Computational notebook: a helical minibinder against an Azospirillum transhydrogenase alpha subunit-like protein

The target is an NAD/NADP transhydrogenase alpha subunit-like protein from Azospirillum; the sequence used may be one domain of it.

Target sequence: MKTFILSDDAMGRPSAVLPAPTTTFTIVLSPGQAKMAPVPTGARVVLFSASAPFWARIGETAAVPTADVLDGNGPEANPVARALEGASLIGLAAASACAVSLSFYR

The binder is a helical minibinder of 81 residues.

Starting design: SSSKKFTKEIAERIKRFFEEYEDKLSDKQKRLEREFLRKLEKGEKIDPDKIMMFLVDFFNENPDVDTKALKDLLQAIRKSQ

Here is the predicted structure of the unmutated complex.
Amino acid sequence: MKTFILSDDAMGRPSAVLPAPTTTFTIVLSPGQAKMAPVPTGARVVLFSASAPFWARIGETAAVPTADVLDGNGPEANPVARALEGASLIGLAAASACAVSLSFYR
Amino acid sequence: SSSKKFTKEIAERIKRFFEEYEDKLSDKQKRLEREFLRKLEKGEKIDPDKIMMFLVDFFNENPDVDTKALKDLLQAIRKSQ
């Protein structure tokens, strides 16, 4: 089964409908704080939702950038959905107070 | 699966982690540590996600500790599944 459940719109074109996640974590970040979340066993996809802007890295720690990051390994600002590809953790960071919701799918 | 026995190798690595970082564990973390150690010693099944959540929580509370050890142990636990 694909990660998304497709349904048709009024024009007969498939549209994405997500099932309930298998696991959800919430990570609460203070201003400037960085934390990690574990990837639960069997999870292949993560969806992010947050109360404020945040930065993420799959498989590595994250930090709020304070300078140009041009080595190709910078964190992503406000990612929405990512394949986990065997990663065991997710790094998160935020400049302001932020609660990040992580929804995992098999 | 949600709960499994760890191999002897993985169980020993988890025990060594607890021994090495005992002085940095909070009171809440020490209570969880004792529960995990009891189950590891008796060969009881443990939810690997609970161990991984504990490990990540420890490193979040102790940002001065090198995360390489965390990443290596998490990978070993996941591979043992």

Structures and binding outcomes alike are computed, not measured, and any of them may be mistaken.

The starting design lays helices 3 and 4 against target strands and loops. On helix 3, binder Asp49 hydrogen-bonds to target Thr41, including its backbone, and contacts Pro40. Met53 and Val56 cover a nonpolar patch around target Phe25, Met36, Ala37 and Pro38, while Asn60 hydrogen-bonds to the Met36 backbone. On helix 4, Thr67, Leu70 and Leu74 lie along target Met36, Thr61, Ser88 and Leu89. Lys71 forms a salt bridge with target Glu60, and Arg78 hydrogen-bonds to the Val39 backbone. This is the first working design.

1. Record for p.Asp49Lys, p.Phe59Lys and p.Leu70Val. Predicted outcome: a large loss of affinity. The working design stands. Binder Asp49 held target Thr41 by hydrogen bonds; Lys49 has no lasting contact. Lys59 now rests on target Met36, but the shorter Val70 only grazes Met36 and leaves Leu89. Losing the Thr41 hydrogen bonds probably contributes, though the three substitutions are not separated.

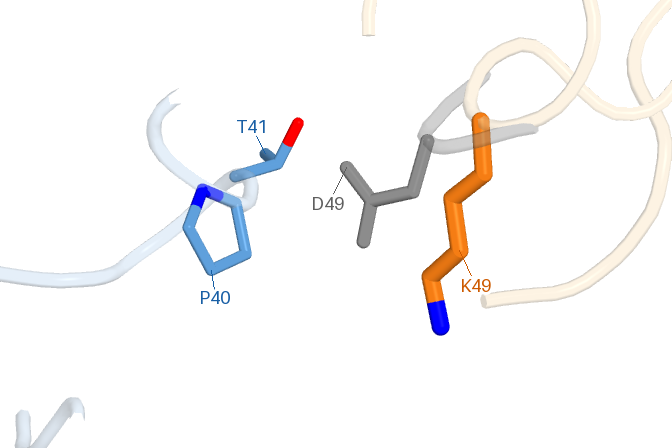
p.Asp49Lys beside target Pro40 and Thr41, with the old side chain gray, the new one orange and the target's residues blue. Each close-up shows one of several predicted models, with close polar atoms joined by dashes; the discussion ignores those that don't recur across predictions.

2. Per the computation, the variant with p.Leu74Ile and p.Gln75Arg appears to compromise binding. The working design is unchanged. On helix 4, binder Leu74 rested against target Ser88 and Leu89; Ile74 only skims them. Gln75 had slight contact with Gly86 and Ser88, and Arg75 has none that lasts. Arg78 also loses its packing on Val39. Weaker nonpolar contact at Leu89 is a plausible reason.

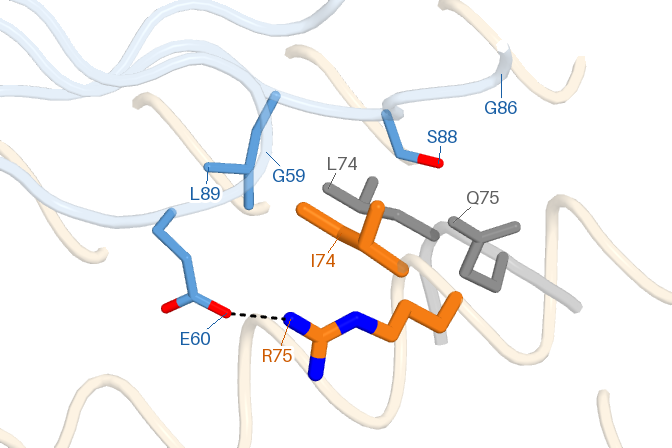
p.Leu74Ile and p.Gln75Arg, with target Gly59, Glu60, Gly86, Ser88 and Leu89.

3. Predicted binding by the variant carrying p.Asp49Phe and p.Leu74Tyr trails that of the working design by a wide margin, so neither substitution is kept. Binder Phe49 gains nonpolar contact with target Phe25 and Pro38 and keeps Pro40, but gives up both hydrogen bonds to Thr41. Tyr74 stays on Ser88 and Leu89 and adds a hydrogen bond to the Ser88 backbone. Phenylalanine's side chain cannot hydrogen-bond, which likely matters at Thr41; contacts made by Met53, Thr67 and Lys71 also shrink.

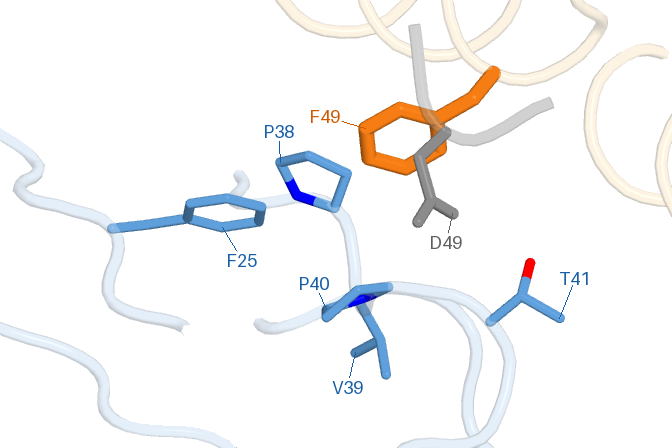
p.Asp49Phe near target Phe25, Pro38, Val39, Pro40 and Thr41.

4. Record for p.Ser1Thr, p.Pro48Asp and p.Met53Val. Predicted outcome: no real change in affinity. The working design stays as it was. Binder Ser1 loses a marginal touch on target Thr41, and Asp48 keeps the light one Pro48 had. Met53 lay across target Phe25 and Pro38; the smaller Val53 only brushes them. The level result suggests that Met53's fuller contact adds little, although offsetting effects are possible.

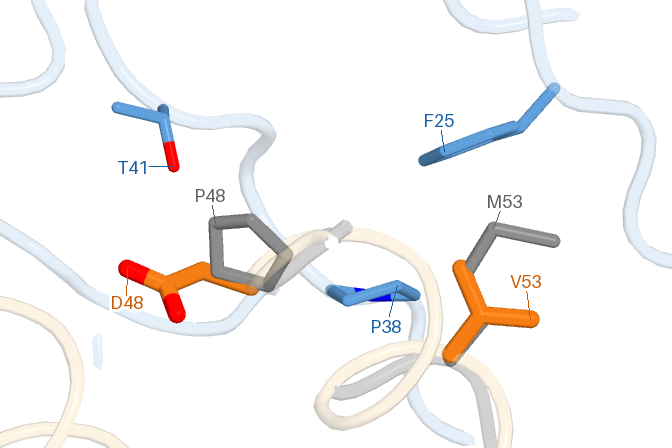
p.Met53Val and p.Pro48Asp, with target Phe25, Pro38 and Thr41.

5. Per the computation, p.Lys71Glu with p.Gln75Ala appears to compromise binding, and the working design is retained. Binder Lys71 paired with target Glu60 and rested on Leu89. Glu71 has only light contact with Thr61 and Leu89, while Ala75 keeps a trace of contact with Ser88. Placing a negative charge near Glu60 removes an attraction and may add repulsion, a likely contributor to the loss.

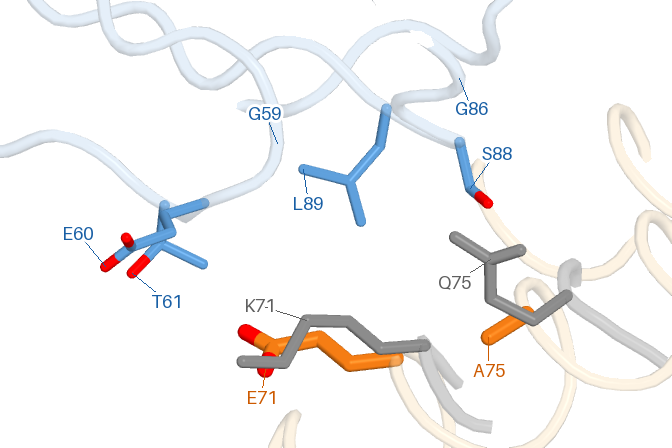
p.Lys71Glu and p.Gln75Ala around target Gly59, Glu60, Thr61, Gly86, Ser88 and Leu89.

6. Predicted binding by the variant with p.Val56Ser and p.Leu70Gln trails that of the working design; both substitutions are dropped. Binder Val56 covered target Met36, Ala37 and Pro38, but Ser56 keeps only Pro38. Gln70 gives up Leu89 and merely grazes Met36, where Leu70 had packed on both. Putting smaller or more polar side chains against this nonpolar surface probably weakens the fit, though the pair cannot be divided.

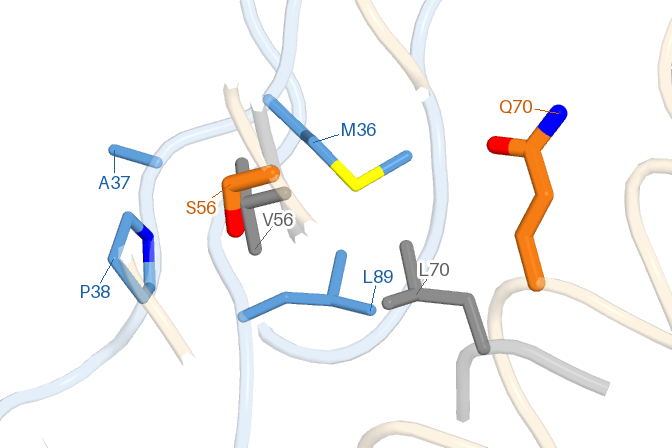
p.Val56Ser and p.Leu70Gln facing target Met36, Ala37, Pro38 and Leu89.

7. Record for p.Asp49Gln and p.Met52Phe. Predicted outcome: a large loss of affinity. The working design remains in place. Binder Gln49 keeps Pro40 and the hydrogen bond to the target Thr41 backbone, but loses the second hydrogen bond and the packing on Thr41. Phe52 retains slight contact with Pro38 and Val39, not Thr41. Glutamine is longer than aspartate and uncharged, so it may fit this spot less well; the contacts alone hardly account for so large a drop.

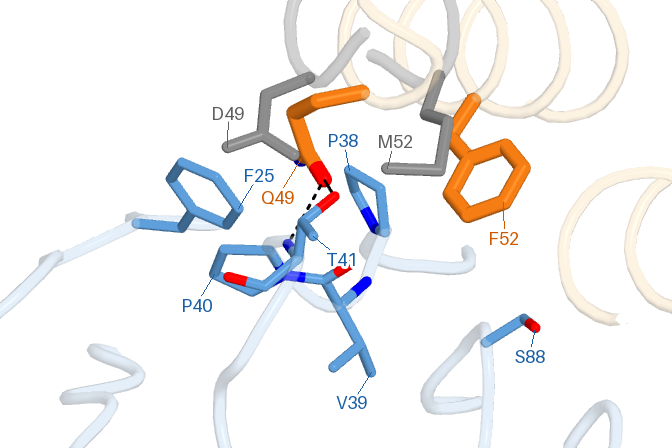
p.Asp49Gln and p.Met52Phe, with target Phe25, Pro38, Val39, Pro40, Thr41 and Ser88.

8. Per the computation, p.Ser2Tyr with p.Met53Gln appears to boost binding, and both substitutions enter the working design. Binder residue 2 has no lasting target contact before or after. At position 53, glutamine replaces methionine and still lies on target Phe25 and Pro38. The contacts therefore do not explain the gain, and it cannot be assigned to either substitution. They do show that a polar side chain of similar length can occupy position 53.

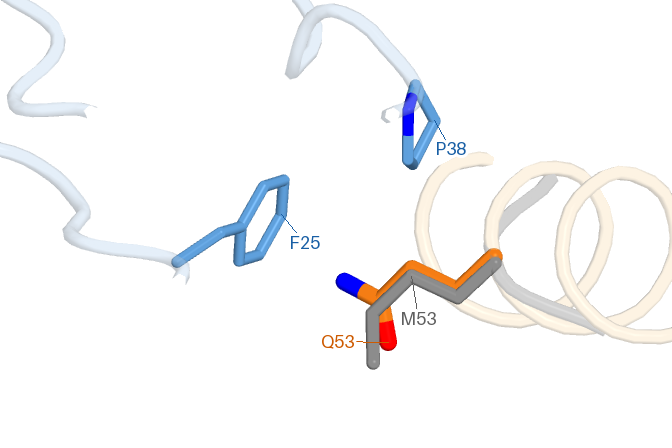
p.Met53Gln against target Phe25 and Pro38.

9. Predicted binding by the variant with p.Asp49Glu, p.Asn60Gln and p.Lys71Asn falls far short of the working design, which is kept. In the working design these binder residues engage target Thr41, the Met36 backbone and Glu60 respectively. For the variant, the modelled placement is too uncertain to assign new contacts. Asn71 lacks the positive charge that paired with Glu60, one possible cause; Glu49 keeps its charge but is longer than aspartate.

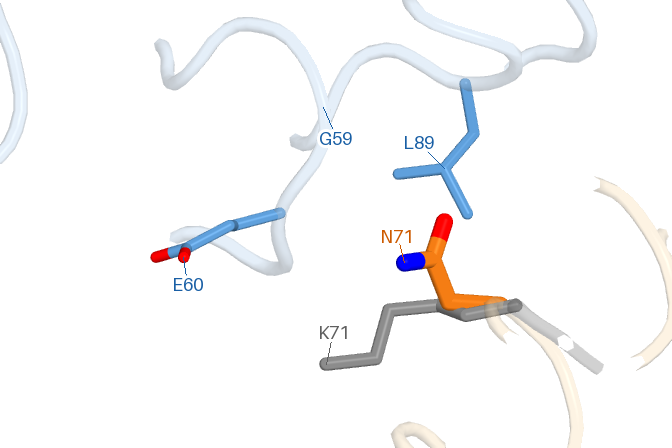
p.Lys71Asn near target Gly59, Glu60 and Leu89.

10. Record for p.Met52Ile, p.Lys71Ser and p.Arg78Lys. Predicted outcome: a large loss of affinity. The working design is not altered. Binder Ser71 has no lasting contact, so the salt bridge to target Glu60 and the packing on Leu89 both go. Lys78 hydrogen-bonds to the Ala87 backbone instead of Val39's, and Ile52 touches only Pro38, lightly. Serine is short and uncharged, so it cannot replace lysine's pairing with Glu60, a likely part of the loss.

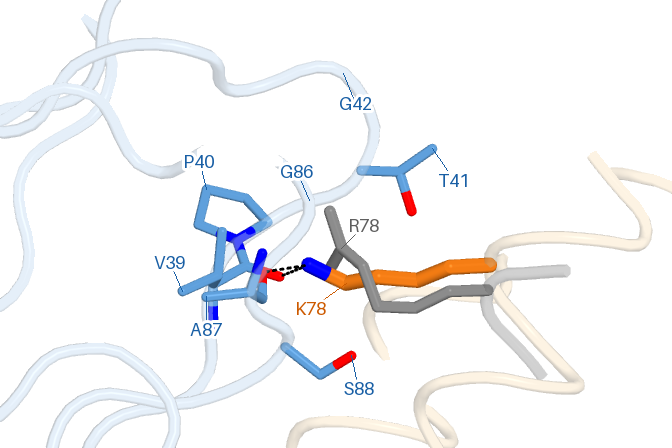
p.Arg78Lys, with target Val39, Pro40, Thr41, Gly42, Gly86, Ala87 and Ser88.

11. Per the computation, p.Asp49Leu, p.Gln53Gly and p.Asn60Gln together appear to compromise binding severely. All three are set aside. Binder Leu49 reaches target Phe25 and Pro40 but drops the hydrogen bonds to Thr41. Gly53, without a side chain to cover Phe25, barely meets Pro38. Gln60 preserves Asn60's contacts with Lys35 and Met36, including the backbone hydrogen bond. The visible losses thus lie at 49 and 53, where missing polar and side-chain contact may be to blame.

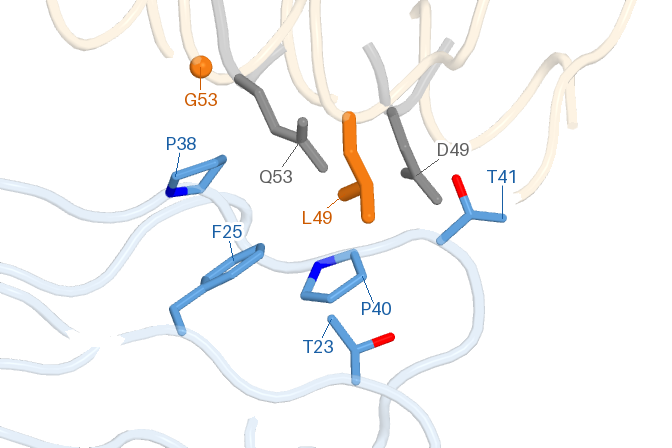
p.Asp49Leu and p.Gln53Gly around target Thr23, Phe25, Pro38, Pro40 and Thr41.

12. Predicted binding by the variant with p.Asn60Asp, p.Gln75Tyr and p.Arg78Asn trails that of the working design by a large margin; nothing is carried forward. Binder Asp60 keeps target Lys35 and the Met36 backbone hydrogen bond but not its packing on Met36. Tyr75 adds no firm contact. Asn78 loses the hydrogen bond to the Val39 backbone and only skims nearby loop residues. Asparagine is much shorter than arginine, which may explain that lost hold.

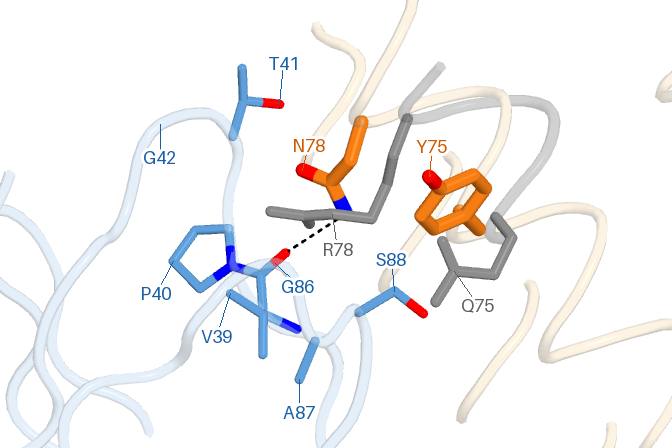
p.Arg78Asn and p.Gln75Tyr, with target Val39, Pro40, Thr41, Gly42, Gly86, Ala87 and Ser88.

13. Record for p.Phe59Tyr, p.Gln75Arg and p.Arg78His. Predicted outcome: a gain of affinity. All three join the working design. Binder His78 keeps what Arg78 had: the hydrogen bond to the target Val39 backbone and packing on Val39 and Ser88. Tyr59 and Arg75 make only light contact, with Met36 and Ser88. Pro48 and Gln81 now rest on Thr41, while Asn60 and Leu74 each lose some packing. Histidine's ability to combine polar and ring contacts may help, but the gain belongs to the set.

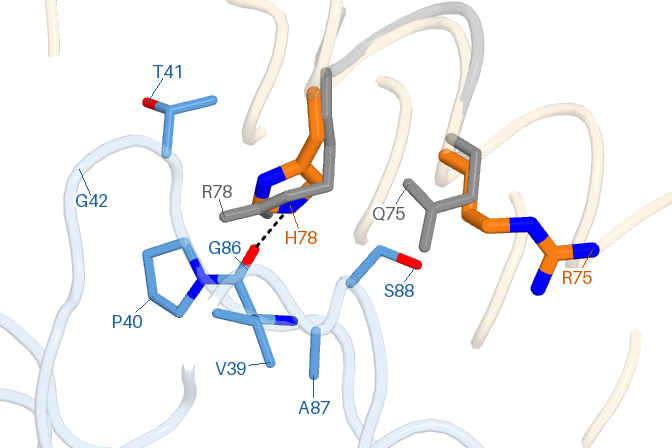
p.Arg78His and p.Gln75Arg beside target Val39, Pro40, Thr41, Gly42, Gly86, Ala87 and Ser88.

14. Per the computation, p.Glu12Lys, p.Lys71Ile and p.Leu74Ile together appear to compromise binding, so the working design stands. Binder Lys12 stays clear of the target. Ile71 packs on target Met36 and Leu89 but cannot pair with Glu60; Arg75 takes over that salt bridge and also hydrogen-bonds to the Gly59 backbone. Ile74 only grazes Leu89, and Thr67 loses its packing. The added nonpolar contact apparently does not repay these rearrangements.

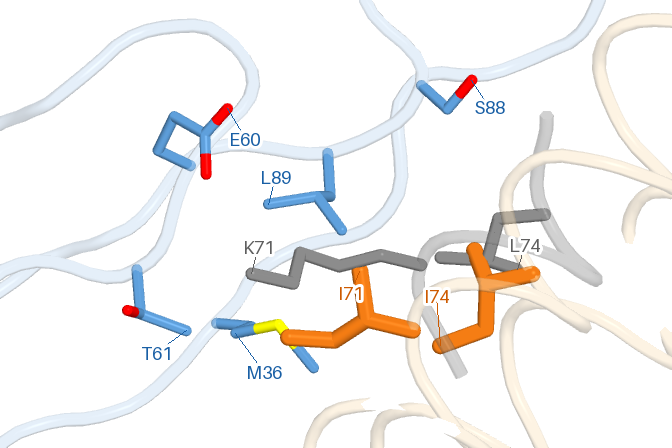
p.Lys71Ile and p.Leu74Ile, with target Met36, Glu60, Thr61, Ser88 and Leu89.

15. Predicted binding by the variant with p.Met52Lys and p.Lys71Ile trails that of the working design, and both are dropped. Binder Lys52 gains a hydrogen bond to the target Val39 backbone. Ile71 again packs on Met36 and Leu89 while Arg75 pairs with Glu60. Against that, Pro48 leaves Thr41, Gln53 leaves Phe25 and Thr67 leaves Met36. Those scattered losses may outweigh the new polar contacts.

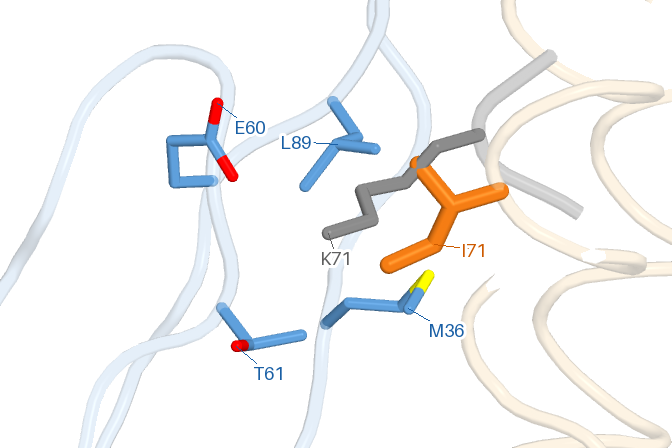
p.Lys71Ile near target Met36, Glu60, Thr61 and Leu89.

16. Record for p.Lys68Arg, p.Lys71Ile and p.Leu74Ile. Predicted outcome: a loss of affinity. The working design is kept. Binder Arg68, formerly a lysine with no lasting contact, now pairs with target Glu60, as does Arg75. Ile71 packs on Met36 and Leu89, but Ile74 hardly meets Leu89 and Thr67 loses Met36 and Thr61. Restoring positive charge near Glu60 evidently does not make up for the other changes.

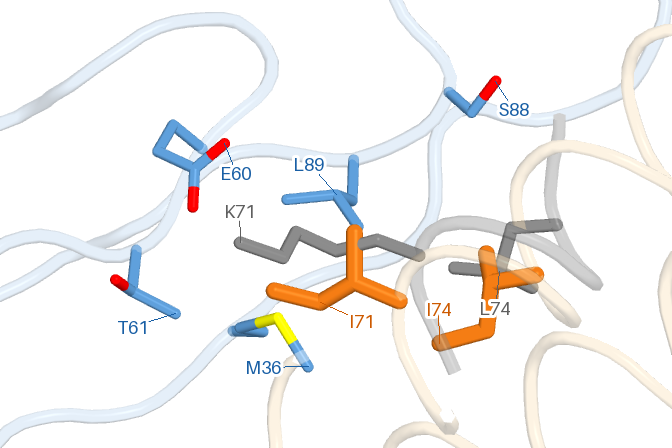
p.Lys71Ile and p.Leu74Ile, with target Met36, Glu60, Thr61, Ser88 and Leu89.

17. Per the computation, p.Leu37Arg, p.Lys68Arg and p.Lys71Ile together appear to compromise binding, leaving the working design as it was. Binder Arg37, on helix 2, makes no lasting target contact. Arg68 and Arg75 both pair with target Glu60, and Ile71 packs on Met36 and Leu89, yet Pro48 and Thr67 lose their packing. With Leu74 intact here, the loss cannot depend on changing that residue.

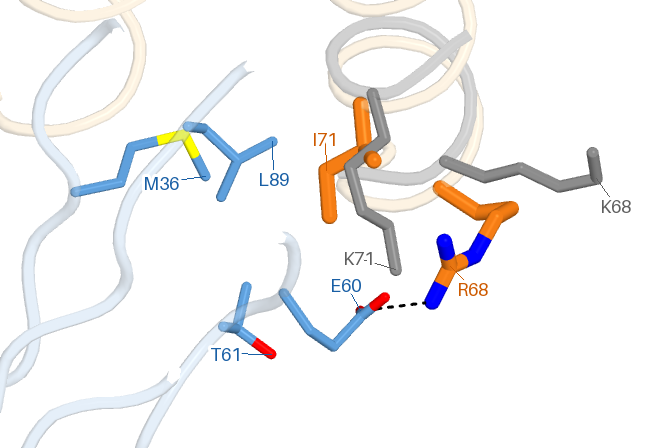
p.Lys71Ile and p.Lys68Arg around target Met36, Glu60, Thr61 and Leu89.

The best design by prediction is the one from paragraph 13, which carries p.Ser2Tyr, p.Met53Gln, p.Phe59Tyr, p.Gln75Arg and p.Arg78His relative to the start.

Final design: SYSKKFTKEIAERIKRFFEEYEDKLSDKQKRLEREFLRKLEKGEKIDPDKIMQFLVDFYNENPDVDTKALKDLLRAIHKSQ

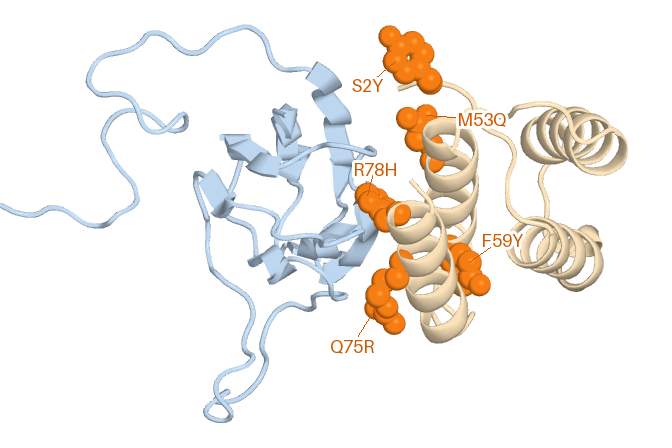
The whole final complex, target pale blue and binder pale orange, with the side chains that differ from the start as orange spheres.

What this target wants from a binder, as the predictions favor it, is a polar grip at each end of a nonpolar center. Position 49 favors aspartate, which hydrogen-bonds to target Thr41: lysine, phenylalanine, glutamine, glutamate and leucine all accompany large predicted losses, though always alongside other substitutions. Position 71 favors lysine, which pairs with target Glu60 and rests on Leu89; glutamate, asparagine, serine and isoleucine all appear in weaker variants, even when nearby arginines restore the pairing.

Between these, nonpolar side chains suit positions 56, 70 and 74, facing target Met36, Ala37, Pro38 and Leu89. Serine at 56, valine or glutamine at 70, and isoleucine or tyrosine at 74 all come with predicted losses, none isolated. Position 53 is more tolerant: valine sits in a neutral variant and glutamine in an improved one, but glycine is best avoided. Asparagine at 60 keeps a hydrogen bond to the Met36 backbone; glutamine and aspartate can keep it too, yet both occur in much weaker combinations.

At 78, the predictions favor a side chain that hydrogen-bonds to the Val39 backbone while packing on Val39 and Ser88. Arginine and histidine do so; lysine and asparagine do not. Arginine at 75 depends on its company, appearing in both a weaker and a stronger variant. Above all, new contacts are poor compensation for losing the grip on Thr41 or disturbing Lys71.